# An antibody Fv against the SurA PpiC domain

Our target is the PpiC domain of the chaperone SurA from Hahella chejuensis. The site combines a small helical patch, a hydrophobic surface built largely from strands and loops, and a polar rim.

Here is the target: VEQSKVRHILVQQNELRDEIAAKKLIEEIYGKVQAGEDFAELAKAYSDDAVSAAAGGSLDWVNPGDMVPEFDQMMRETPVGAVSKPFQSTFGWHILQVQD

And here is our starting Fv: VH: EVQLVQSGAEVKKPGSSVKVSCKASGGSFRISYISWVRQAPGQGLEWMGGIFPINGTTNYAQKFQGRVTITADESTSTAYMELSSLRSEDTAVYYCARWGEVAPRYRYSWGQGTLVTVSS VL: NFMLTQPHSVSESPGKTVTISCTRSSGNIRFYGVYWYQQRPGSAPTTVIYRHNHLPSGVPDRFSGSIDSSSNSASLTISGLKTEDEADYYCQSWDKGFTFKVFGGGTKLTVL

Structure prediction before any mutation:
């Protein structure tokens, strides 16, 4: 089985937040995760991906190639258990964690 | 990729109810948003509502509030849309769709459609 | 609540370029994601543009999307028009808070 279990947090531009602010926010969220705050609770509080936010950021099991290129690449580069640095995709700014 | 297979066509009398199923295969059913959209003959697409299967949260278009009920059964990976108090104006093709607000995925699936005909 | 307004129909000759507009009545369109769907007669819709201007895998690059914040509108542009592009086209977006979806009224594209 070549699937990965992945969760992420997405921050997008909106009427209150421009691109610079979005990058700053995901960097702050990354810092909170690195300081030991619970990833799932941060996802519920901050993620603009409504579906996965409700699930603590979970995307469940993911096949290679299921994701947009930037996300897929970061997912492949991130060791199991690790949280990625902030990165950008066509959706906005992310951090991800490969859980399995 | 997620495949959505809907139940077959139905003929209904005014005043009755119809329940259309939408079975998902491939990909996560639990981590998704399932929408229902209808299209009357010669008309456009009309969003009816949707559900997050993970916690059962539903959203309904105002027009259908009180007449539509959307449910999901994780054990069978099936969503349901029930429309009550049917009228002839409810004759339409009903689609389920799984839409790309599951970032970072951008693969959208539409069911094949279910024709519901309301006639006496 | 908001509406998405599309022209009822557009037509153009094979090989030419057509643009279909989609105007949002309230809320800044750039923040709510605009999606475009193609529906050929007798078929379920398929997605041709997601999130303003991105193409799903398999959609020809002669399809493109754009937005214009000043007019609060989105556009679907099809260049090198082919007879197979004859279809109904719908734009779609979310309302504030991402709880409801709204479709435009649809645009019938005729390729003459």
């Amino acid at each position: 089985v070549e699937q990965s279990k992945v969760r992420h947090i997405l921050v997008q531009q909106n009427e209150l937040r421009d691109e610079i602010a979005a990058k700053k926010l995901i960097e702050e969220i990354y810092g909170k995760v690195q300081a030991g705050e619970d990833f799932a609770e941060l996802a519920k509080a901050y993620s603009d991906d409504a579906v996965s936010a409700a699930a603590g950021g979970s995307l469940d099991w993911v096949n290679p190639g299921d994701m947009v290129p930037e996300f897929d690449q970061m997912m492949r580069e991130t060791p199991v258990g690790a949280v990625s640095k902030p990165f950008q995709s066509t959706f906005g700014w992310h951090i991800l964690q490969v859980q399995d | 990729e997620v495949q959505l297979v809907q139940s077959g066509a139905e003929v209904k009398k005014p005043g009755s109810s119809v329940k259309v199923s939408c079975k998902a295969s491939g990909g996560s059913f639990r981590i998704s948003y399932i929408s229902w959209v209808r299209q009357a003959p010669g008309q456009g697409l009309e969003w009816m509502g949707g559900i997050f299967p993970i916690n059962g949260t539903t959203n309904y278009a105002q027009k259908f509030q009180g007449r539509v009920t959307i449910t999901a059964d994780e054990s069978t990976s099936t969503a349901y849309m029930e429309l009550s108090s049917l009228r002839s104006e409810d004759t339409a093709v009903y689609y389920c769709a799984r839409w790309g607000e599951v970032a970072p995925r951008y693969r959208y699936s539409w069911g094949q459609g279910t024709l519901v005909t309301v006639s006496s | 609540n908001f509406m998405l307004t599309q022209p009822h129909s557009v037509s153009e000759s094979p090989g030419k370029t057509v643009t279909i507009s989609c105007t949002r009545s309230s809320g800044n369109i750039r923040f709510y994601g605009v999606y475009w769907y193609q529906q050929r007669p007798g078929s379920a819709p398929t997605t041709v543009i997601y999130r303003h201007n991105h193409l799903p895998s398999g959609v020809p690059d002669r399809f493109s999307g754009s937005i214009d914040s000043s007019s609060n509108s989105a556009s679907l542009t099809i260049s090198g028009l082919k007879t197979e592009d004859e279809a109904d086209y719908y734009c779609q977006s979310w309302d504030k808070g991402f709880t409801f979806k709204v479709f435009g009224g649809g645009t019938k594209l005729t390729v003459l």

Numbering runs sequentially along each chain, following no antibody scheme. Every structure and effect we discuss is a model's prediction, untested by experiment. Each mutant is made from the best design so far, which I call the working design.

## The rim and the hydrophobic centre

We begin with heavy-chain p.Ile31Ser / light-chain p.Asn28Tyr. The isoleucine rests on target Ala55, Ser58 and Asp60, while the asparagine makes a backbone hydrogen bond to target Glu15. Predicted affinity stands far below that of the working design. No reliable pose emerges; lost hydrophobic packing may contribute, but we cannot separate the substitutions.

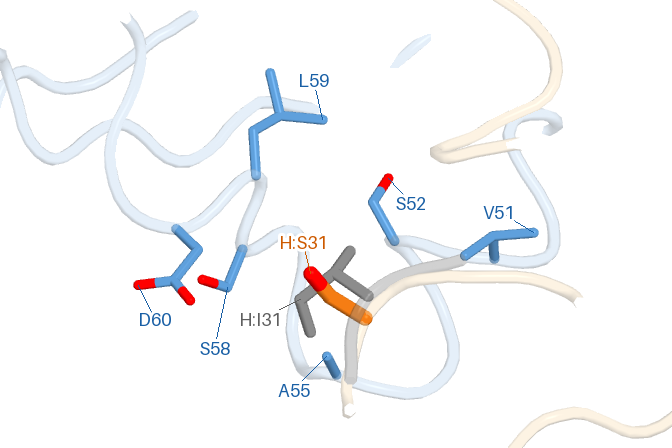
Heavy-chain p.Ile31Ser is shown near target Ala55, Ser58 and Asp60, with the old side chain gray, the new one orange and target residues blue. Dashes in these pictures mark polar contacts in a single prediction; only those that persist from model to model count as bonds in the text.

Now take heavy-chain p.Pro104Trp, in CDR-H3. The proline touches target Leu59, Met67, Phe71 and Phe91, and shares a backbone hydrogen bond with Val68. Adding this substitution should make binding little different, so we keep proline. Tryptophan meets target Leu59, Val62, Asp66 and Met67. Elsewhere, a hydrogen bond to target Asp49 appears and one to Asp60 disappears, suggesting an even trade.

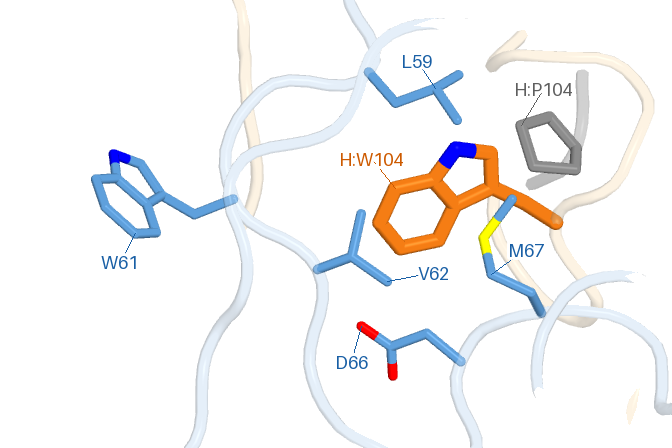
Heavy-chain p.Pro104Trp appears beside target Leu59, Val62 and Met67, with the old binder laid onto the new pose.

## Around the helical patch

Heavy-chain p.Phe52Leu replaces a CDR-H2 ring that lies against target Val51. The predicted effect on binding is a reduction. The complex is too uncertain to read, though leucine may fit this patch less well.

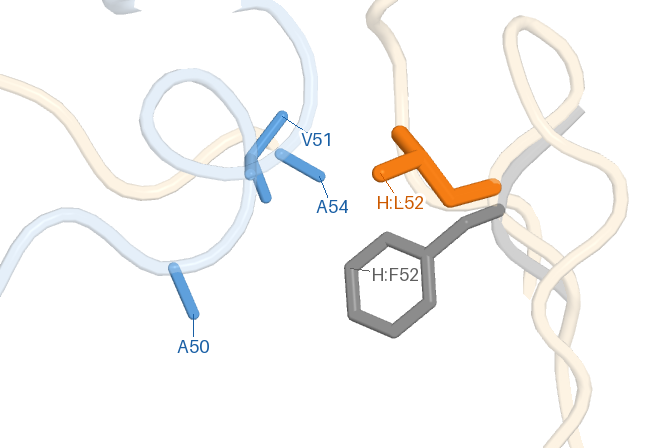
Heavy-chain p.Phe52Leu faces target Ala50, Val51 and Ala54.

Heavy-chain p.Glu101Arg reverses the charge of a residue that only grazes target Asp49 and Val51. Here modelled affinity slips sharply. We get no dependable pose, and those faint original contacts do not explain the drop.

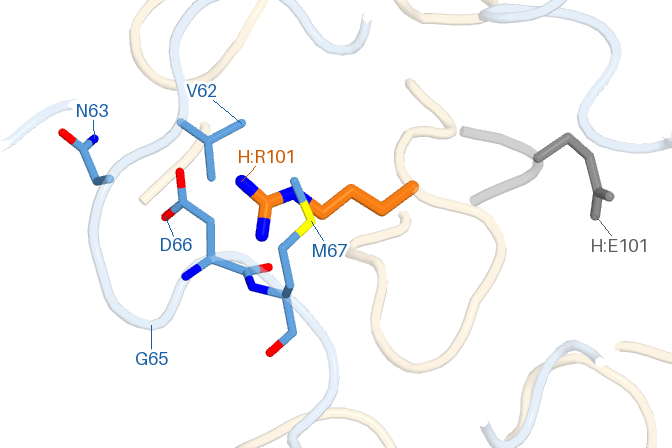
Heavy-chain p.Glu101Arg is laid onto the earlier pose, near target Val62, Asp66 and Met67.

Consider heavy-chain p.Ile54Arg / light-chain p.Phe31Lys. The isoleucine covers target Ala54 and Ala55; the phenylalanine lies along target Gln13, Asn14 and Glu15. The pair leaves the predicted hold far looser, with no clear placement. Flexible, charged side chains may cover these surfaces poorly, though either change could be responsible.

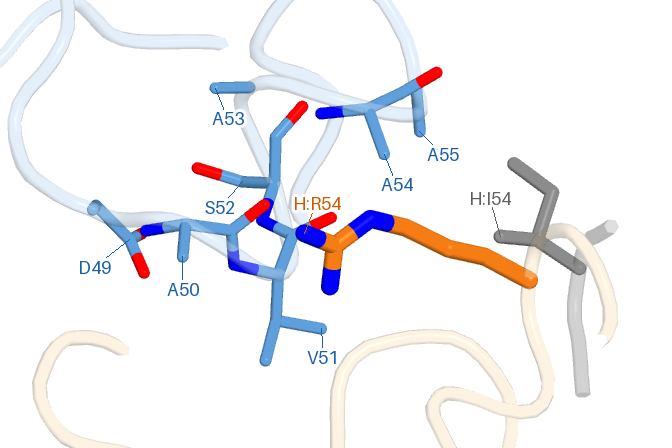
Heavy-chain p.Ile54Arg is overlaid on the earlier pose beside target Val51, Ala54 and Ala55.

Heavy-chain p.Glu101Phe returns to the glutamate skimming target Asp49 and Val51. Computed binding is much weaker, and the pose is unresolved. Since both a cation and an aromatic ring do badly, glutamate may support the loop's shape, or larger residues may simply not fit.

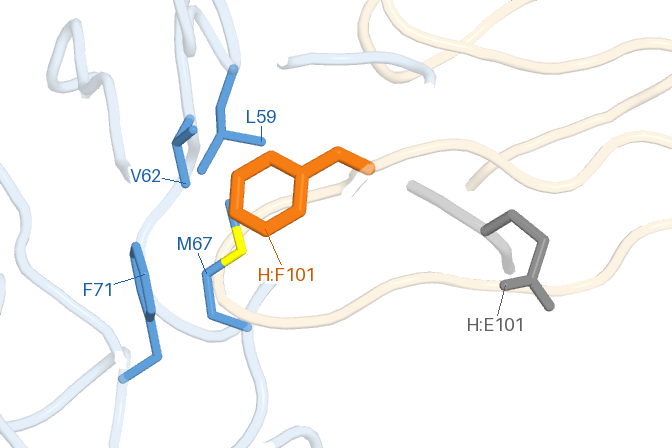
Heavy-chain p.Glu101Phe is placed on the earlier pose near target Leu59, Met67 and Phe71.

## CDR-H3 and the flanking contacts

Next is heavy-chain p.Pro104Gly / light-chain p.Tyr50Ser. The proline occupies the hydrophobic centre, and the framework tyrosine brushes target Val68 and Phe91. Expected affinity stands well below that of the working design. Without a trustworthy structure, we can only suspect a floppier loop, lost bulk, or both.

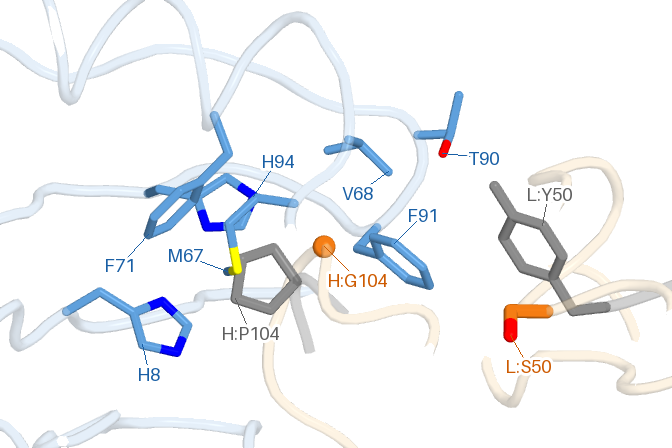
Heavy-chain p.Pro104Gly / light-chain p.Tyr50Ser is shown with target Met67, Val68, Phe71 and Phe91.

In heavy-chain p.Ile31Asn / p.Arg105His, we change the isoleucine on target Ala55, Ser58 and Asp60, and an arginine that touches target Met67 and hydrogen-bonds to the Leu59 backbone. Adding these should make binding far weaker. New contacts cannot be assigned. Both polar replacements of this isoleucine accompany large losses, but neither is tested alone.

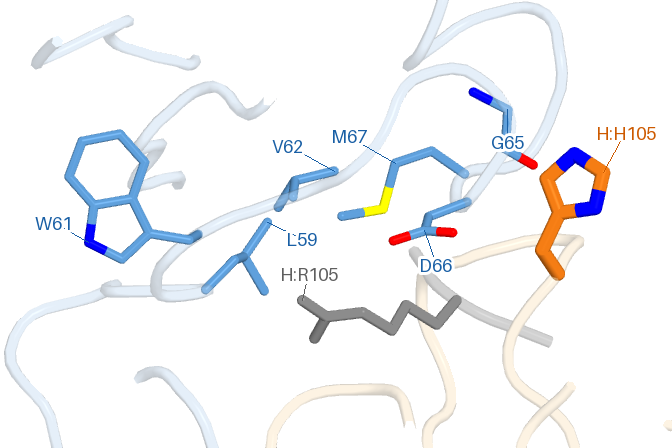
Heavy-chain p.Arg105His is superposed on the earlier pose near target Leu59, Asp66 and Met67.

Heavy-chain p.Pro104Leu / light-chain p.Gly27Tyr alters the central proline and a glycine that scarcely reaches target Glu15. The computed effect is roughly neutral, and neither is kept. Leucine contacts only target Met67, while tyrosine leans on Glu15, so a gain at the rim might offset a central loss.

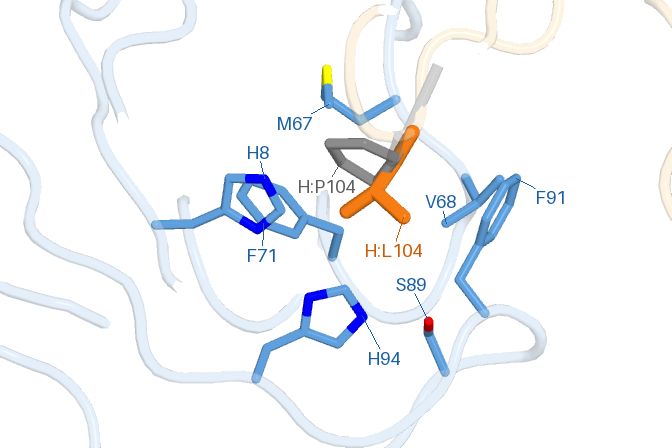
Heavy-chain p.Pro104Leu appears with target Met67, Phe71 and Phe91.

With heavy-chain p.Tyr33Leu / light-chain p.Phe31Asn, we replace a ring just touching target Val51 and another spanning target Gln13 to Glu15. Predicted affinity slips a long way, and no convincing pose forms. Losing either aromatic surface could be the cause.

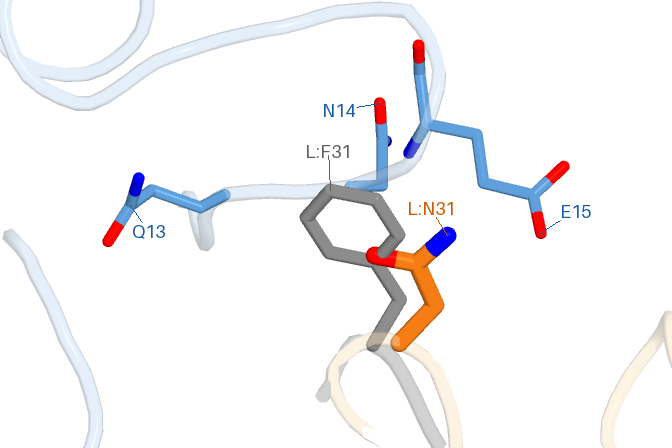
Light-chain p.Phe31Asn is laid onto the earlier pose beside target Gln13, Asn14 and Glu15.

Heavy-chain p.Arg105Tyr / light-chain p.Phe31Tyr changes the arginine at target Leu59 and Met67, plus that same ring along Gln13 to Glu15. This leaves the modelled hold about as it was, and the working design stays. The heavy-chain tyrosine preserves the hydrogen bond to target Leu59 and touches Val62, Asp66 and Met67; the light-chain tyrosine retains the rim contacts. Both seem able to do their predecessors' jobs.

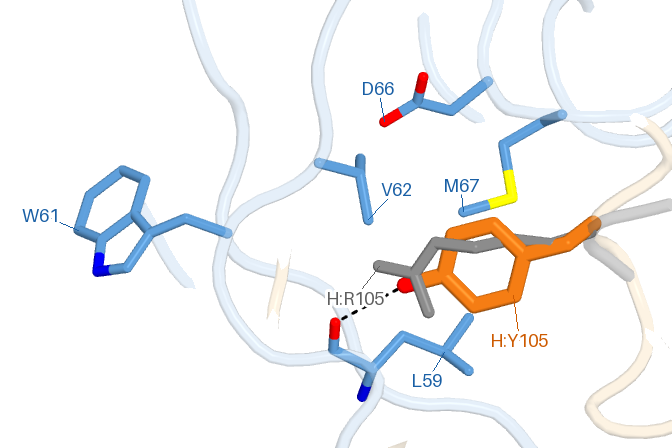
Heavy-chain p.Arg105Tyr sits among target Leu59, Val62, Asp66 and Met67.

## Between the helix and the hydrophobic centre

Heavy-chain p.Val102Ile adds one carbon to a side chain resting on target Val51. Predicted binding is stronger, and this becomes the working design. Isoleucine reaches target His8, Asp49, Met67 and Phe91. Target Asp66 also gains contact with heavy-chain Pro104 and a backbone hydrogen bond with heavy-chain Arg105. The extra bulk probably seats the loop more snugly.

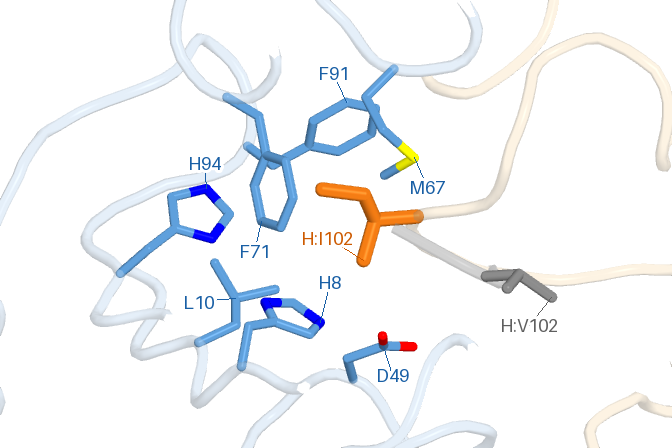
Heavy-chain p.Val102Ile is shown with target His8, Asp49, Met67 and Phe91.

On that background comes heavy-chain p.Phe52Ile / p.Ala103Pro. The phenylalanine now covers target Ala50 and Val51, while the alanine hardly meets target Asp66 and Met67. Predicted affinity stands above that of the working design, so both are carried forward.

The pose shifts. Heavy-chain Ile52 holds target Val51, joined by heavy-chain Tyr33 and Trp99, and the new proline lies against target Leu10 and Phe91. Heavy-chain Ile102 gives up target His8, Asp49 and Phe91. Proline may stiffen the loop while isoleucine suits the helix, but we cannot divide the credit.

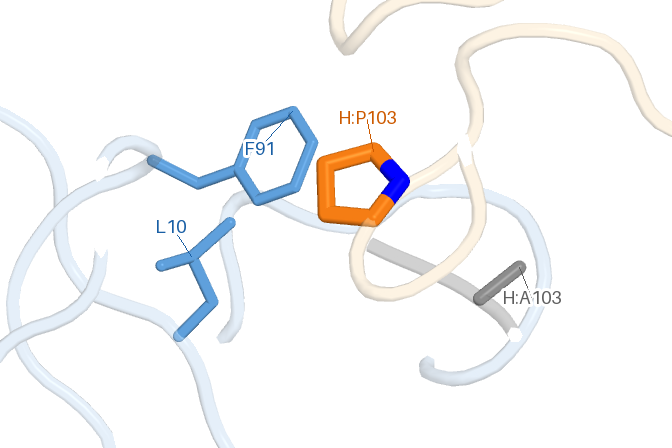
Heavy-chain p.Ala103Pro faces target Leu10 and Phe91, with the old binder laid onto the new pose.

## The surrounding loops and aromatic contacts

Heavy-chain p.Ser32Leu / p.Arg105Met changes a serine grazing target Val51 and the arginine that bonds to target Leu59 and touches Met67. Adding the pair should make binding much weaker. Methionine keeps target Met67 but cannot donate that hydrogen bond. Leucine finds no lasting contact, and its neighbours lose target Val51, Ala55 and Ser58. The missing bond or a disturbed CDR-H1 could account for this.

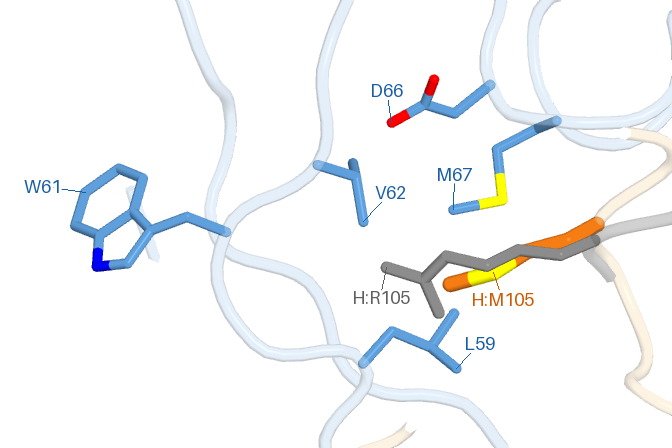
Heavy-chain p.Arg105Met appears near target Leu59, Val62 and Met67.

Light-chain p.Phe31Val changes only the ring along target Gln13, Asn14 and Glu15. The expected effect on binding is a large reduction. Valine reaches just Asn14, and contacts with target Val51, Ala54 and Thr90 fall away elsewhere, although one with His8 appears. A broad ring apparently helps steady the whole Fv.

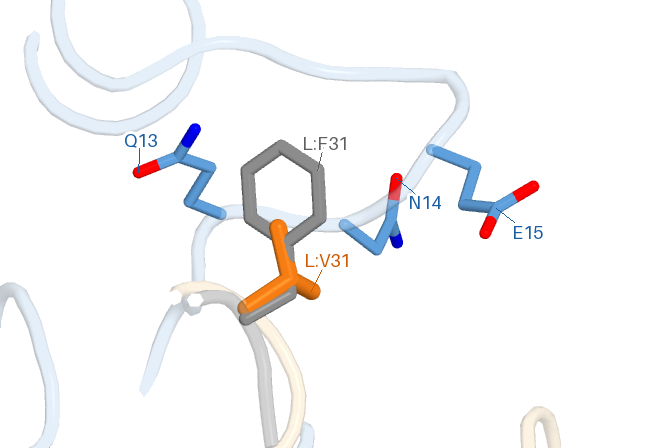
Light-chain p.Phe31Val lies beside target Gln13, Asn14 and Glu15.

Heavy-chain p.Trp99Ala replaces the tryptophan against target Val51. With this substitution, computed affinity slips. Alanine makes no persistent contact, and other binder residues lose target Leu10, Ala54 and Thr90, suggesting that tryptophan also braces the surrounding loops.

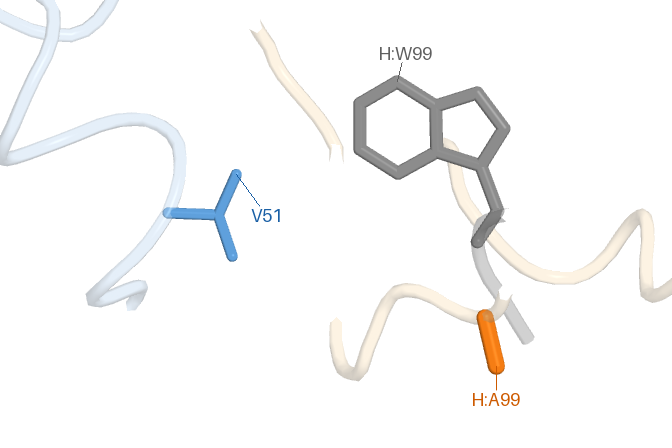
Heavy-chain p.Trp99Ala is shown with target Val51.

## The interface as a whole

Our best design carries heavy-chain p.Phe52Ile / p.Val102Ile / p.Ala103Pro and is predicted to bind far better than the start.

Here is its sequence: VH: EVQLVQSGAEVKKPGSSVKVSCKASGGSFRISYISWVRQAPGQGLEWMGGIIPINGTTNYAQKFQGRVTITADESTSTAYMELSSLRSEDTAVYYCARWGEIPPRYRYSWGQGTLVTVSS VL: NFMLTQPHSVSESPGKTVTISCTRSSGNIRFYGVYWYQQRPGSAPTTVIYRHNHLPSGVPDRFSGSIDSSSNSASLTISGLKTEDEADYYCQSWDKGFTFKVFGGGTKLTVL

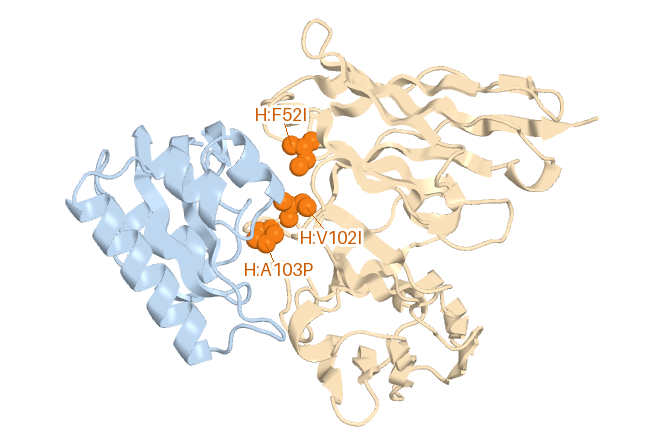
The final complex shows the target in pale blue and the binder in pale orange, with side chains that differ from the start as orange spheres.

So what does this target want? The predictions favor hydrophobic cover for its helix, with heavy-chain Tyr33, Ile52, Trp99 and Ile102 around target Val51, and heavy-chain Ile31 and Ile54 nearby. They favor compact, nonpolar heavy-chain Pro103 and Pro104 over target Leu10, Phe91 and Met67, although larger hydrophobic residues are tolerated at heavy-chain 104 in the starting background. They also appear to favor a side chain at heavy-chain 105 that can donate a hydrogen bond to the target Leu59 backbone, as arginine and tyrosine do, and an aromatic ring at light-chain 31.

They argue against shrinking that ring or heavy-chain Trp99, and against bulky replacements for heavy-chain Glu101. Less certainly, because the evidence comes from paired substitutions, they discourage polar or charged residues in place of heavy-chain Ile31 and Ile54.